Side-chain requirements of a nanobody directed at a DinB family protein

A helical surface that includes glycines presents a binder with an awkward chemical problem. Where side chains are absent there is little to grip but backbone, and the larger neighbours mix hydrocarbon, which is favourable to bury, with polar groups that need new partners once water is displaced. The site considered here, on a DinB family protein from Reichenbachiella sp., combines such a surface with adjoining loops. The binder is a nanobody (VHH) of 123 residues, with variable loops CDR1, CDR2 and CDR3.

The target sequence, which may be one domain of the protein, is: MTVDQLIHKLEEIYGGNPWHGASMTGLLSSVPNEHFSLPVSPGEKTISHILEHIIAWRQFAIEKLKENQSFDIPLNTEADWPKPQSSSNPKQYYLDRLNQSQRELLSLLKTKDDTWLNEDTHNKSYKNNYLIQGIVEHDLYHSGQIGIFNSLLVAQNNSN

The starting nanobody is: ELQLVESGGGLVQAGGSLTVSCAASGFTSGIRLMGWSRQAPGKERELVAMIFLGGNTDYADTVEGRFTISRDNAKNTLYLQMNSLKPEDTAMYYCVAAAAVGPAALFRFDTYWGQGTQVTVSG

Co-folded model of the target and the binder:
């Protein structure tokens, strides 16, 4: 994919009209505020935990775009899965953080050309094209998990 | 429509082992997550183990290291192997699945529950 195609894909999945589905912001707008902090995953994971994980890996891409080449996120650590901060309005808190992440990611990506996409991601076995496509896929995968968690919470309320 | 039927529950002594299973039938191609929930008398329903379509698993702290969830895709059957059982594991065990509502709904899922199978741990 080209830089422009990747920018279009990131815009489409975030707040656009993706083929066959809702955008990430459309999904999050439909989730009740109280569901963000309720445990659904065994072992304490919540929708807020998934959003922290999404934002962390978006930040990884941002740091690589800034050429902070030594930045890394060790898997299965708090850097990989940051603990959510307490908030009286977690939906608006995460939408604001995601909006900031999206603006910064797109702004930095617009400074790159297709030559940068073919360069190696520092300390990784993949190219920058694979990194940015990976962020798109990661956002979609974890947005699906958020949809699943919300469905389980709705069903639990109806059963309890 | 997706249907879930649990089996394998029963009475077991503390420290023993038991496997419960869940047969999925009907529209199984849309399943993205399966799991086991339990409800002890007077308690709220608690999700204790789950497995995603890609094979990733997660467990409640109270069962981690003792319970193992697995899925046989060829048989459309979910398993929960329960080892080192304790009296506090006594509960009705429910199979749960989240299935996509259709090809155009990437993030919309319906949740399906089985009728449950009773596990009683004595001693």
């Amino acid at each position: 994919m080209t830089v422009d195609q990747l920018i279009h894909k990131l815009e489409e999945i975030y707040g656009g009209n993706p083929w066959h589905g809702a955008s990430m912001t459309g999904l999050l707008s439909s989730v009740p505020n109280e569901h963000f902090s309720l445990p659904v995953s065994p072992g304490e994971k919540t929708i807020s935990h998934i959003l922290e994980h999404i934002i962390a890996w978006r930040q990884f891409a941002i740091e690589k775009l800034k050429e902070n080449q030594s930045f890394d996120i060790p898997l299965n650590t708090e850097a990989d899965w940051p603990k959510p901060q307490s908030s009286s309005n977690p939906k608006q808190y995460y939408l604001d953080r995601l909006n900031q992440s999206q603006r910064e990611l797109l702004s930095l990506l617009k400074t790159k050309d297709d030559t940068w996409l073919n360069e190696d991601t520092h300390n990784k076995s993949y190219k920058n094209n694979y990194l940015i496509q990976g962020i798109v896929e990661h956002d979609l995968y974890h947005s699906g998990q958020i949809g699943i968690f919300n469905s389980l919470l709705v069903a639990q309320n109806n059963s309890n | 429509e997706l249907q879930l039927v649990e089996s394998g529950g029963g009475l077991v002594q503390a420290g023993g082992s038991l496997t419960v299973s869940c047969a999925a039938s009907g529209f199984t191609s849309g399943i993205r997550l399966m799991g086991w929930s339990r409800q002890a008398p007077g308690k709220e329903r608690e999700l204790v183990a789950m497995i995603f379509l890609g094979g990733n698993t997660d467990y409640a702290d109270t069962v981690e290291g003792r319970f193992t969830i697995s899925r046989d895709n060829a048989k459309n059957t979910l398993y929960l192997q329960m080892n080192s059982l304790k009296p506090e594991d006594t509960a009705m065990y429910y199979c749960v699945a989240a299935a996509a509502v259709g090809p155009a709904a990437l993030f919309r899922f319906d949740t399906y529950w089985g009728q449950g199978t009773q596990v009683t741990v004595s001693g």

All structures and shifts in binding described here come from computation, and none has been measured. Residues are numbered sequentially along each chain, without an antibody numbering scheme. Each design is compared with its parent, the best design up to that point.

(1) The first design is L33K + F109V, and it is predicted to bind more loosely than its parent, the starting nanobody. In the parent, binder Leu33 in CDR1 rests on target Ile148, while Phe109 in CDR3 covers target Gly144, Gly147 and Ile148 and hydrogen-bonds through its backbone to Ser151. The variant cannot be placed reliably on the target. A charge beside hydrocarbon and the loss of a broad ring are both plausible costs, but their shares cannot be separated.

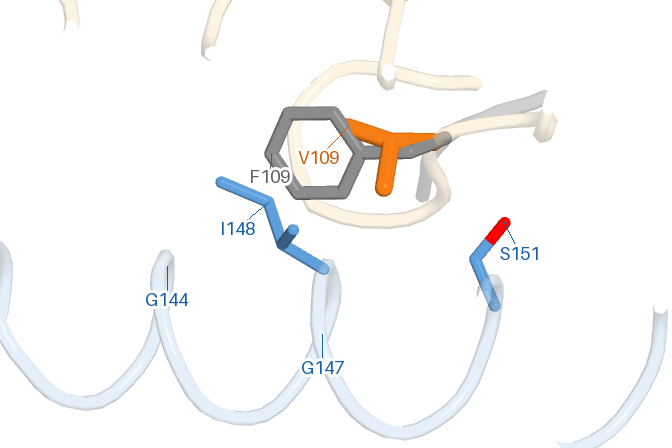
F109V is laid onto the parent's pose beside target Gly144, Gly147, Ile148 and Ser151, with the old side chain gray, the new one orange and target residues blue. Here and below, any dashes link polar atoms that lie close in one sampled model; some don't hold up in repeat predictions, and the text doesn't count them.

(2) Checked in silico, N56E looks like an improvement. Binder Asn56 in CDR2 only grazes target Tyr141, whereas Glu56 forms a hydrogen bond with it. Glutamate is longer by a methylene group and is a strong acceptor, which probably lets it engage the phenolic hydroxyl. Elsewhere, binder Thr111 gains a backbone hydrogen bond to target Ser151. This design becomes the parent.

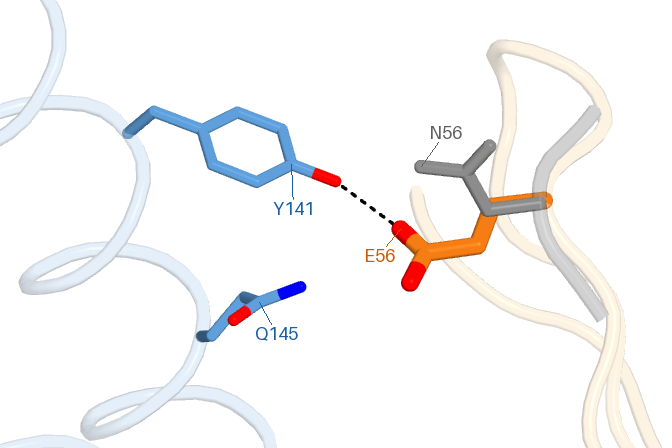
N56E is shown with target Tyr141 and Gln145.

(3) Once D58F is introduced, the nanobody is expected to bind far more loosely. Binder Asp58 in CDR2 lies against target Pro42 and hydrogen-bonds to Ser41 and the backbone of Gly43. No dependable model of the Phe58 complex emerges. A compact carboxylate suits a loop that offers hydroxyl and amide donors, and a phenyl ring presumably forfeits those bonds while adding bulk. Asp58 is kept.

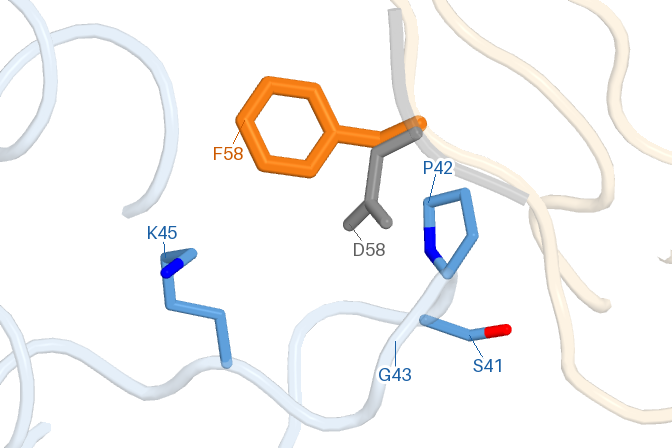
D58F is shown with target Ser41, Pro42, Gly43 and Lys45.

(4) The change under evaluation is F107I, and the result is a much looser predicted binder than the parent. Binder Phe107 in CDR3 spans target Ala22, Ser23 and Leu27 in one segment and Leu140, Ser143 and Gly144 in another. With isoleucine, the binding arrangement is uncertain. Since both side chains are hydrophobic, the loss suggests that the reach and flatness of the ring matter here. The parent stands.

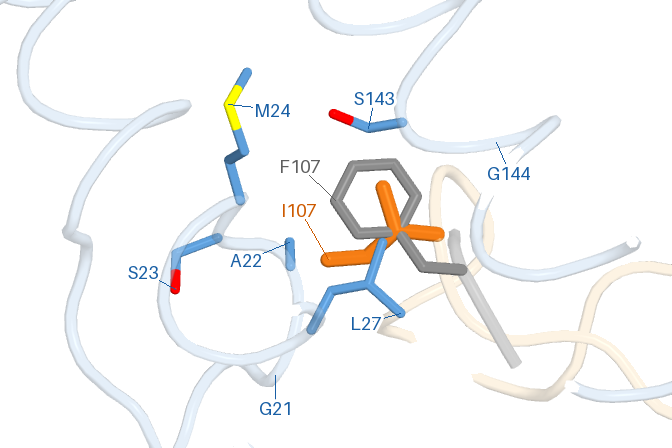
F107I is shown among target Gly21, Ala22, Ser23, Met24, Leu27, Ser143 and Gly144.

(5) By computation, F107Q + T111H looks like a large step down. Besides removing the same ring, it replaces binder Thr111 in CDR3, which hydrogen-bonds to the side chain and backbone of target Ser151 and touches Ala155. The new contacts cannot be assigned with confidence. Glutamine is probably a poor substitute for an aromatic surface, in keeping with design 4, although the bulkier histidine may also contribute. Neither change is retained.

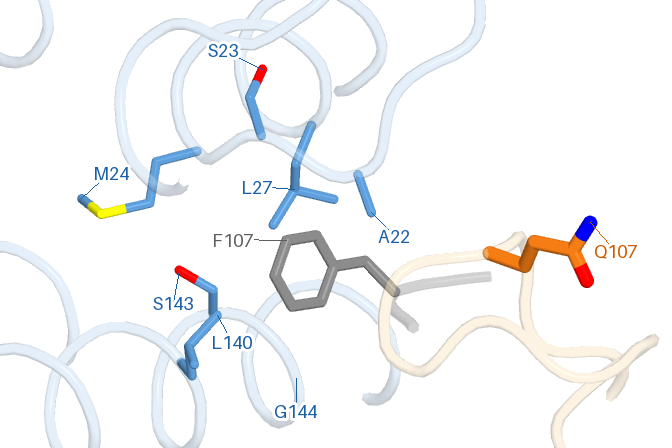
F107Q is superimposed on the parent's pose, with target Ala22, Ser23, Met24, Leu27, Leu140, Ser143 and Gly144.

(6) With F52V + Y59E in place, modelled binding is far weaker. Both positions belong to CDR2: binder Phe52 sits against target Gln145, Ile148 and Phe149, while Tyr59 merely brushes target Pro42 and Gly43. The variant has no trustworthy bound structure. Valine may be too short to cover the helical patch, but an effect of the new charge at position 59 cannot be excluded. The parent is unchanged.

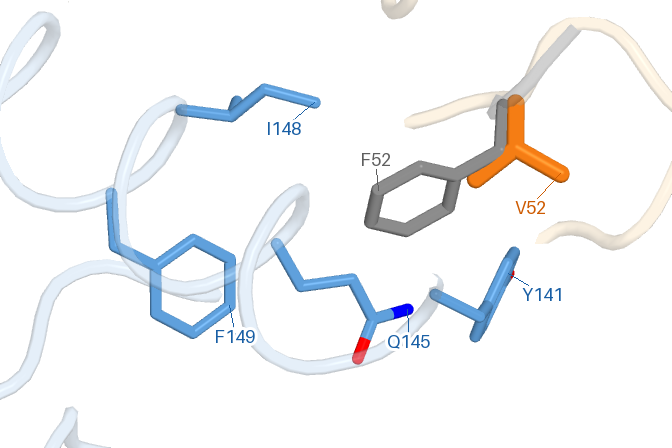
F52V is laid onto the parent's pose beside target Tyr141, Gln145, Ile148 and Phe149.

(7) The next design is F109W + T111Y, a far looser binder than the parent by prediction. In the parent, binder Phe109 lies over target Gly147 and Ile148, and both it and Thr111 hydrogen-bond to target Ser151. No convincing placement is found for the enlarged pair. One reading is that CDR3 runs too close to the helix to accommodate the extra volume at one or both positions. The changes are discarded.

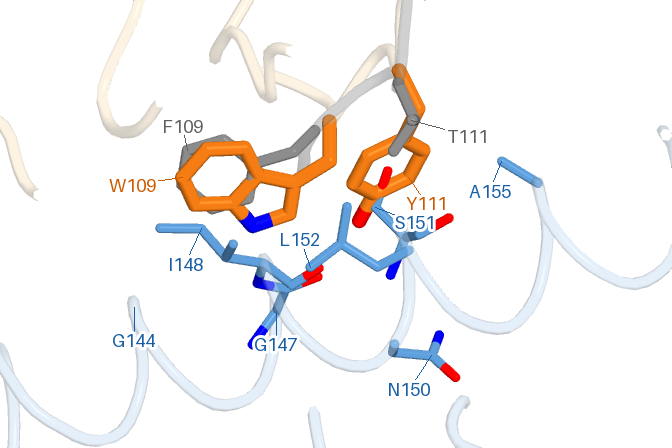
F109W + T111Y is superimposed on the parent's pose, with target Gly144, Gly147, Ile148, Asn150, Ser151, Leu152 and Ala155.

(8) Assessed in silico, Y59T + T111V looks like an upgrade. Binder Thr59 stays at the fringe of target Pro42 and Gly43, as tyrosine does. Val111 gives up the hydrogen bonds of Thr111 and instead nestles against target Ser151, Leu152 and Ala155. Valine has nearly the shape of threonine, with a methyl in place of the hydroxyl, so added nonpolar contact without added bulk is a reasonable explanation, though neither change is tested alone. Both pass into the new parent.

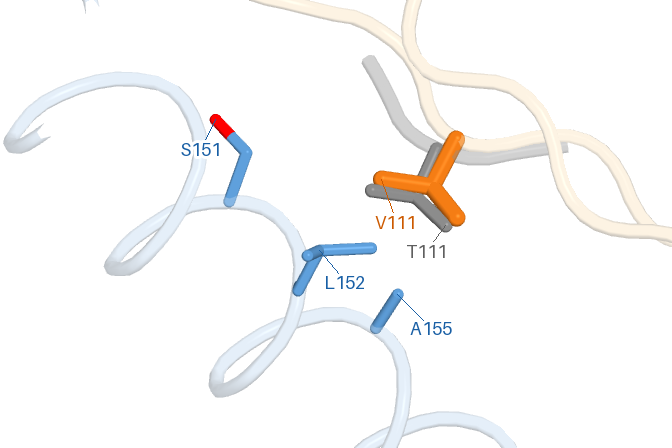
T111V is shown with target Ser151, Leu152 and Ala155.

(9) Once F52Y + R108D is introduced, the nanobody is predicted to bind more loosely. Where binder Phe52 presses on target Gln145, Ile148 and Phe149, Tyr52 only skims Gln145 and Phe149. Binder Glu56 also loses a hydrogen bond that it makes to target Gln145 in the parent. The added hydroxyl may displace the ring. Position 108 in CDR3 has no stable target contact before or after, but its charge reversal could still matter. The parent is kept.

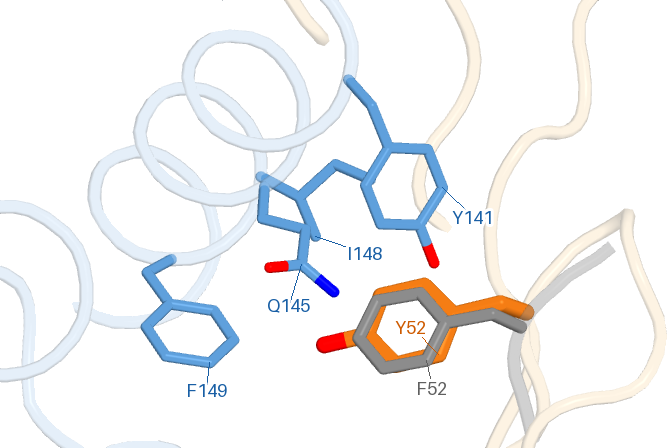
F52Y is shown with target Tyr141, Gln145, Ile148 and Phe149.

(10) The pair under evaluation is G30R + T59Y, and the result is a tighter predicted binder than the parent. Binder position 30 in CDR1 makes no persistent contact as glycine or arginine, and the restored Tyr59 remains marginal to target Pro42 and Gly43. The contacts do not explain the gain. This design becomes the parent, carrying Arg30 and Tyr59 alongside Glu56 and Val111.

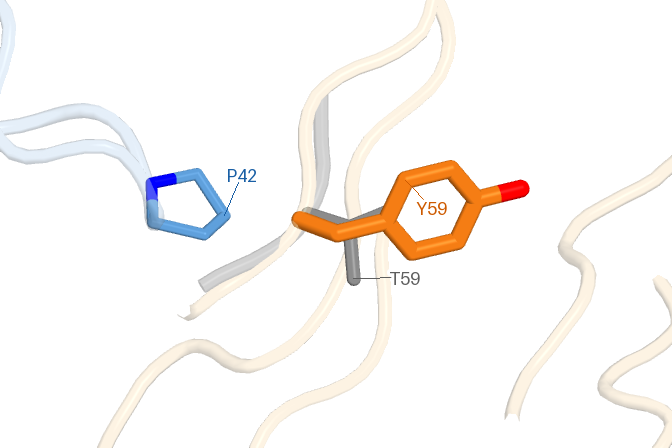
T59Y is shown with target Pro42.

(11) Checked computationally, E56S + V96F looks like a severe downgrade. Binder Glu56 hydrogen-bonds to target Tyr141 and Gln145, whereas Ser56 scarcely reaches Tyr141. In CDR3, Phe96 meets target Leu152 where valine has no steady partner, and binder Leu106 and Phe107 gain contact with target His20. The extra packing evidently does not compensate. A need for the reach of glutamate would agree with design 2, although the bulk of Phe96 might also disturb the loop. Both changes are dropped.

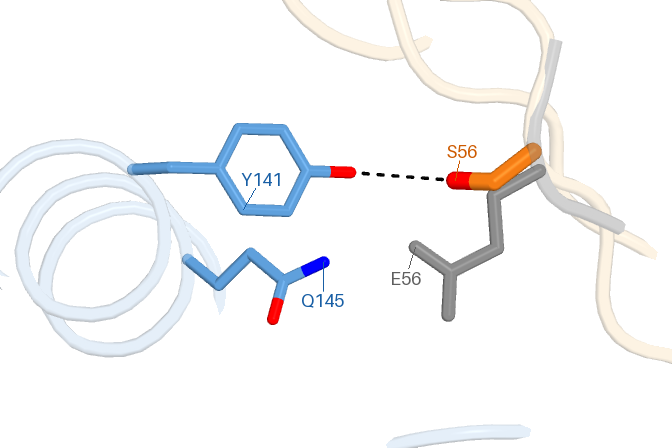
E56S is shown with target Tyr141 and Gln145.

(12) With F109Y + V111G in place, binding is expected to loosen. Binder Tyr109 still covers target Gly147 and Ile148 but lacks the backbone hydrogen bond to Ser151, and Gly111 keeps only a trace of valine's contact with target Ser151, Leu152 and Ala155. Further away, binder Phe52 loses target Gln145 and Ile148, and binder Glu56 loses its bond to Gln145, while binder Arg45, Leu47 and Met50 pick up target Gln156, Ser41 and Phe149, respectively. This pattern suggests that the nanobody settles differently when CDR3 fits less well. The parent stands.

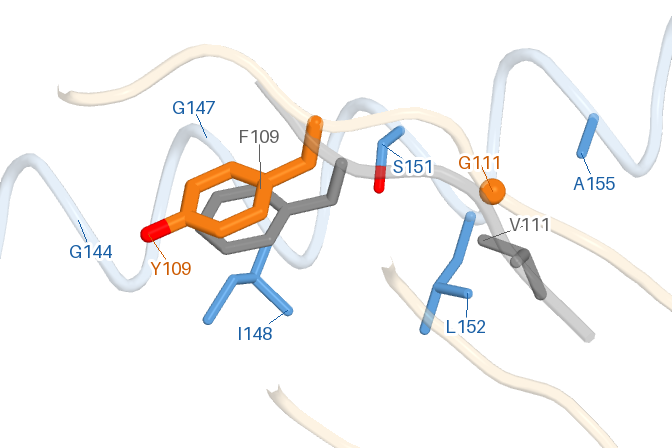
F109Y + V111G is shown with target Gly144, Gly147, Ile148, Ser151, Leu152 and Ala155.

(13) The design carrying G54V + A100P is computed to be a looser binder than the parent. Binder Val54 in CDR2 gains a contact with target Tyr141 that glycine lacks, and position 100 in CDR3 has no lasting contact in either form. The contacts alone do not account for the decline. Removing a glycine and adding a proline both restrict the backbone, so an unfavourable loop shape is possible. Neither change is carried forward.

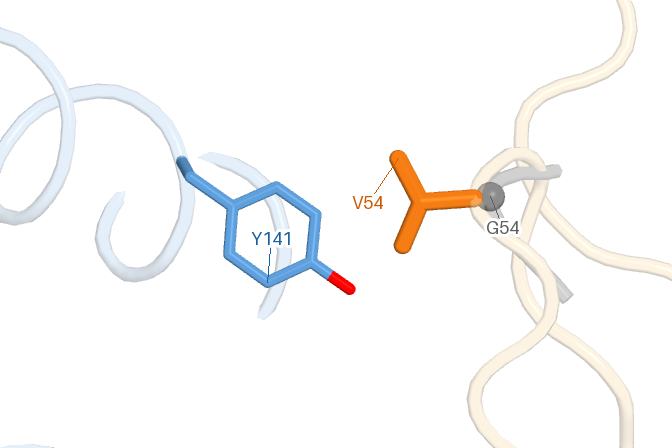
G54V is shown with target Tyr141.

(14) In silico, R32T + Y59L looks like a large loss. Binder position 32 in CDR1 only grazes target Ile148 with either side chain, and Leu59 is as peripheral to target Pro42 and Gly43 as Tyr59. Binder Ala60 gains contact with target Pro42. Nothing in these contacts explains so large an effect, which cautions against assuming that lightly engaged residues are free to vary. The parent is retained.

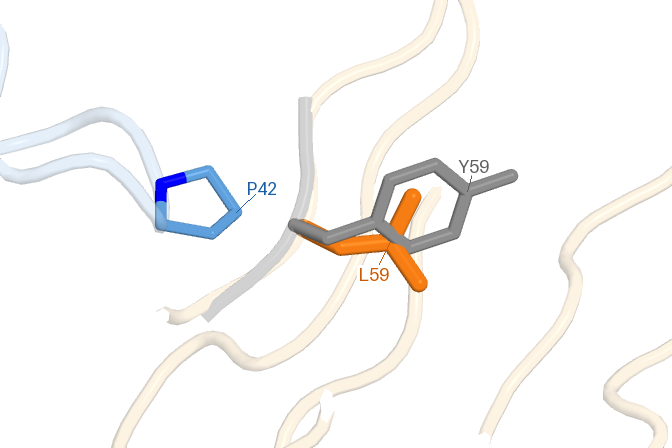
Y59L is shown with target Pro42.

(15) Once L33I + M50S is introduced, predicted binding is much weaker. Binder Ile33 preserves leucine's contacts with target Ile148 and Leu152, but Ser50 in CDR2 loses methionine's hold on target Ser41 and Pro42. Binder Phe52 parts from target Gln145, and Glu56 no longer bonds to target Tyr141 or Gln145. New contacts from binder Glu44 and Arg45 to the target's terminal Ser159 and Asn160 do not make up the difference. Methionine may help seat CDR2 as a whole, though its effect is not isolated. The parent stays.

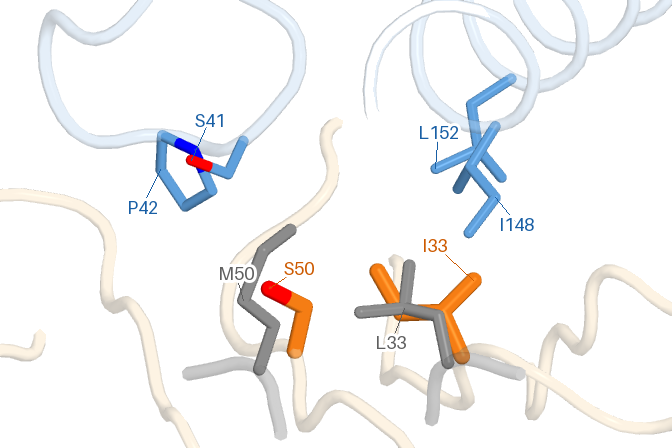
L33I + M50S is shown with target Ser41, Pro42, Ile148 and Leu152.

The best of the series is design 10, which differs from the start by G30R + N56E + T111V. It is predicted to bind far better than the starting nanobody, and its interface is modelled with moderate confidence.

Its sequence is: ELQLVESGGGLVQAGGSLTVSCAASGFTSRIRLMGWSRQAPGKERELVAMIFLGGETDYADTVEGRFTISRDNAKNTLYLQMNSLKPEDTAMYYCVAAAAVGPAALFRFDVYWGQGTQVTVSG

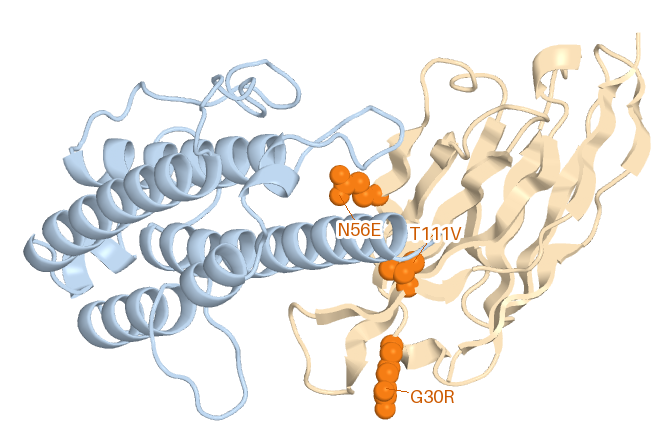
The whole final complex is shown with the target pale blue, the binder pale orange and the side chains that differ from the start as orange spheres.

The predictions favour a hydrophobic centre flanked by acidic hydrogen-bond acceptors. Phenylalanine is preferred at binder position 107, between target Ala22, Ser23 and Leu27 and the helix at Ser143 and Gly144. On the evidence of paired changes, it is also preferred at 109, over target Gly147 and Ile148, and at 52, against target Gln145, Ile148 and Phe149. Binder Leu33 and Val111 extend the nonpolar surface along the helix, while Leu47 and Met50 meet target Pro42. At the flanks, single changes support binder Glu56 facing target Tyr141 and Gln145, and binder Asp58 facing the target loop from Ser41 to Gly43. Binder Arg30, Arg32 and Tyr59 belong to the preferred combination for reasons the contacts leave open.

The predictions disfavour replacing the binder's phenylalanines with smaller, larger or more polar residues, and placing a bulky hydrophobe at 58. With less certainty about individual causes, they also argue against lysine at 33, serine at 50 or 56, a ring or a glycine at 111, and changes that constrain the loop backbones.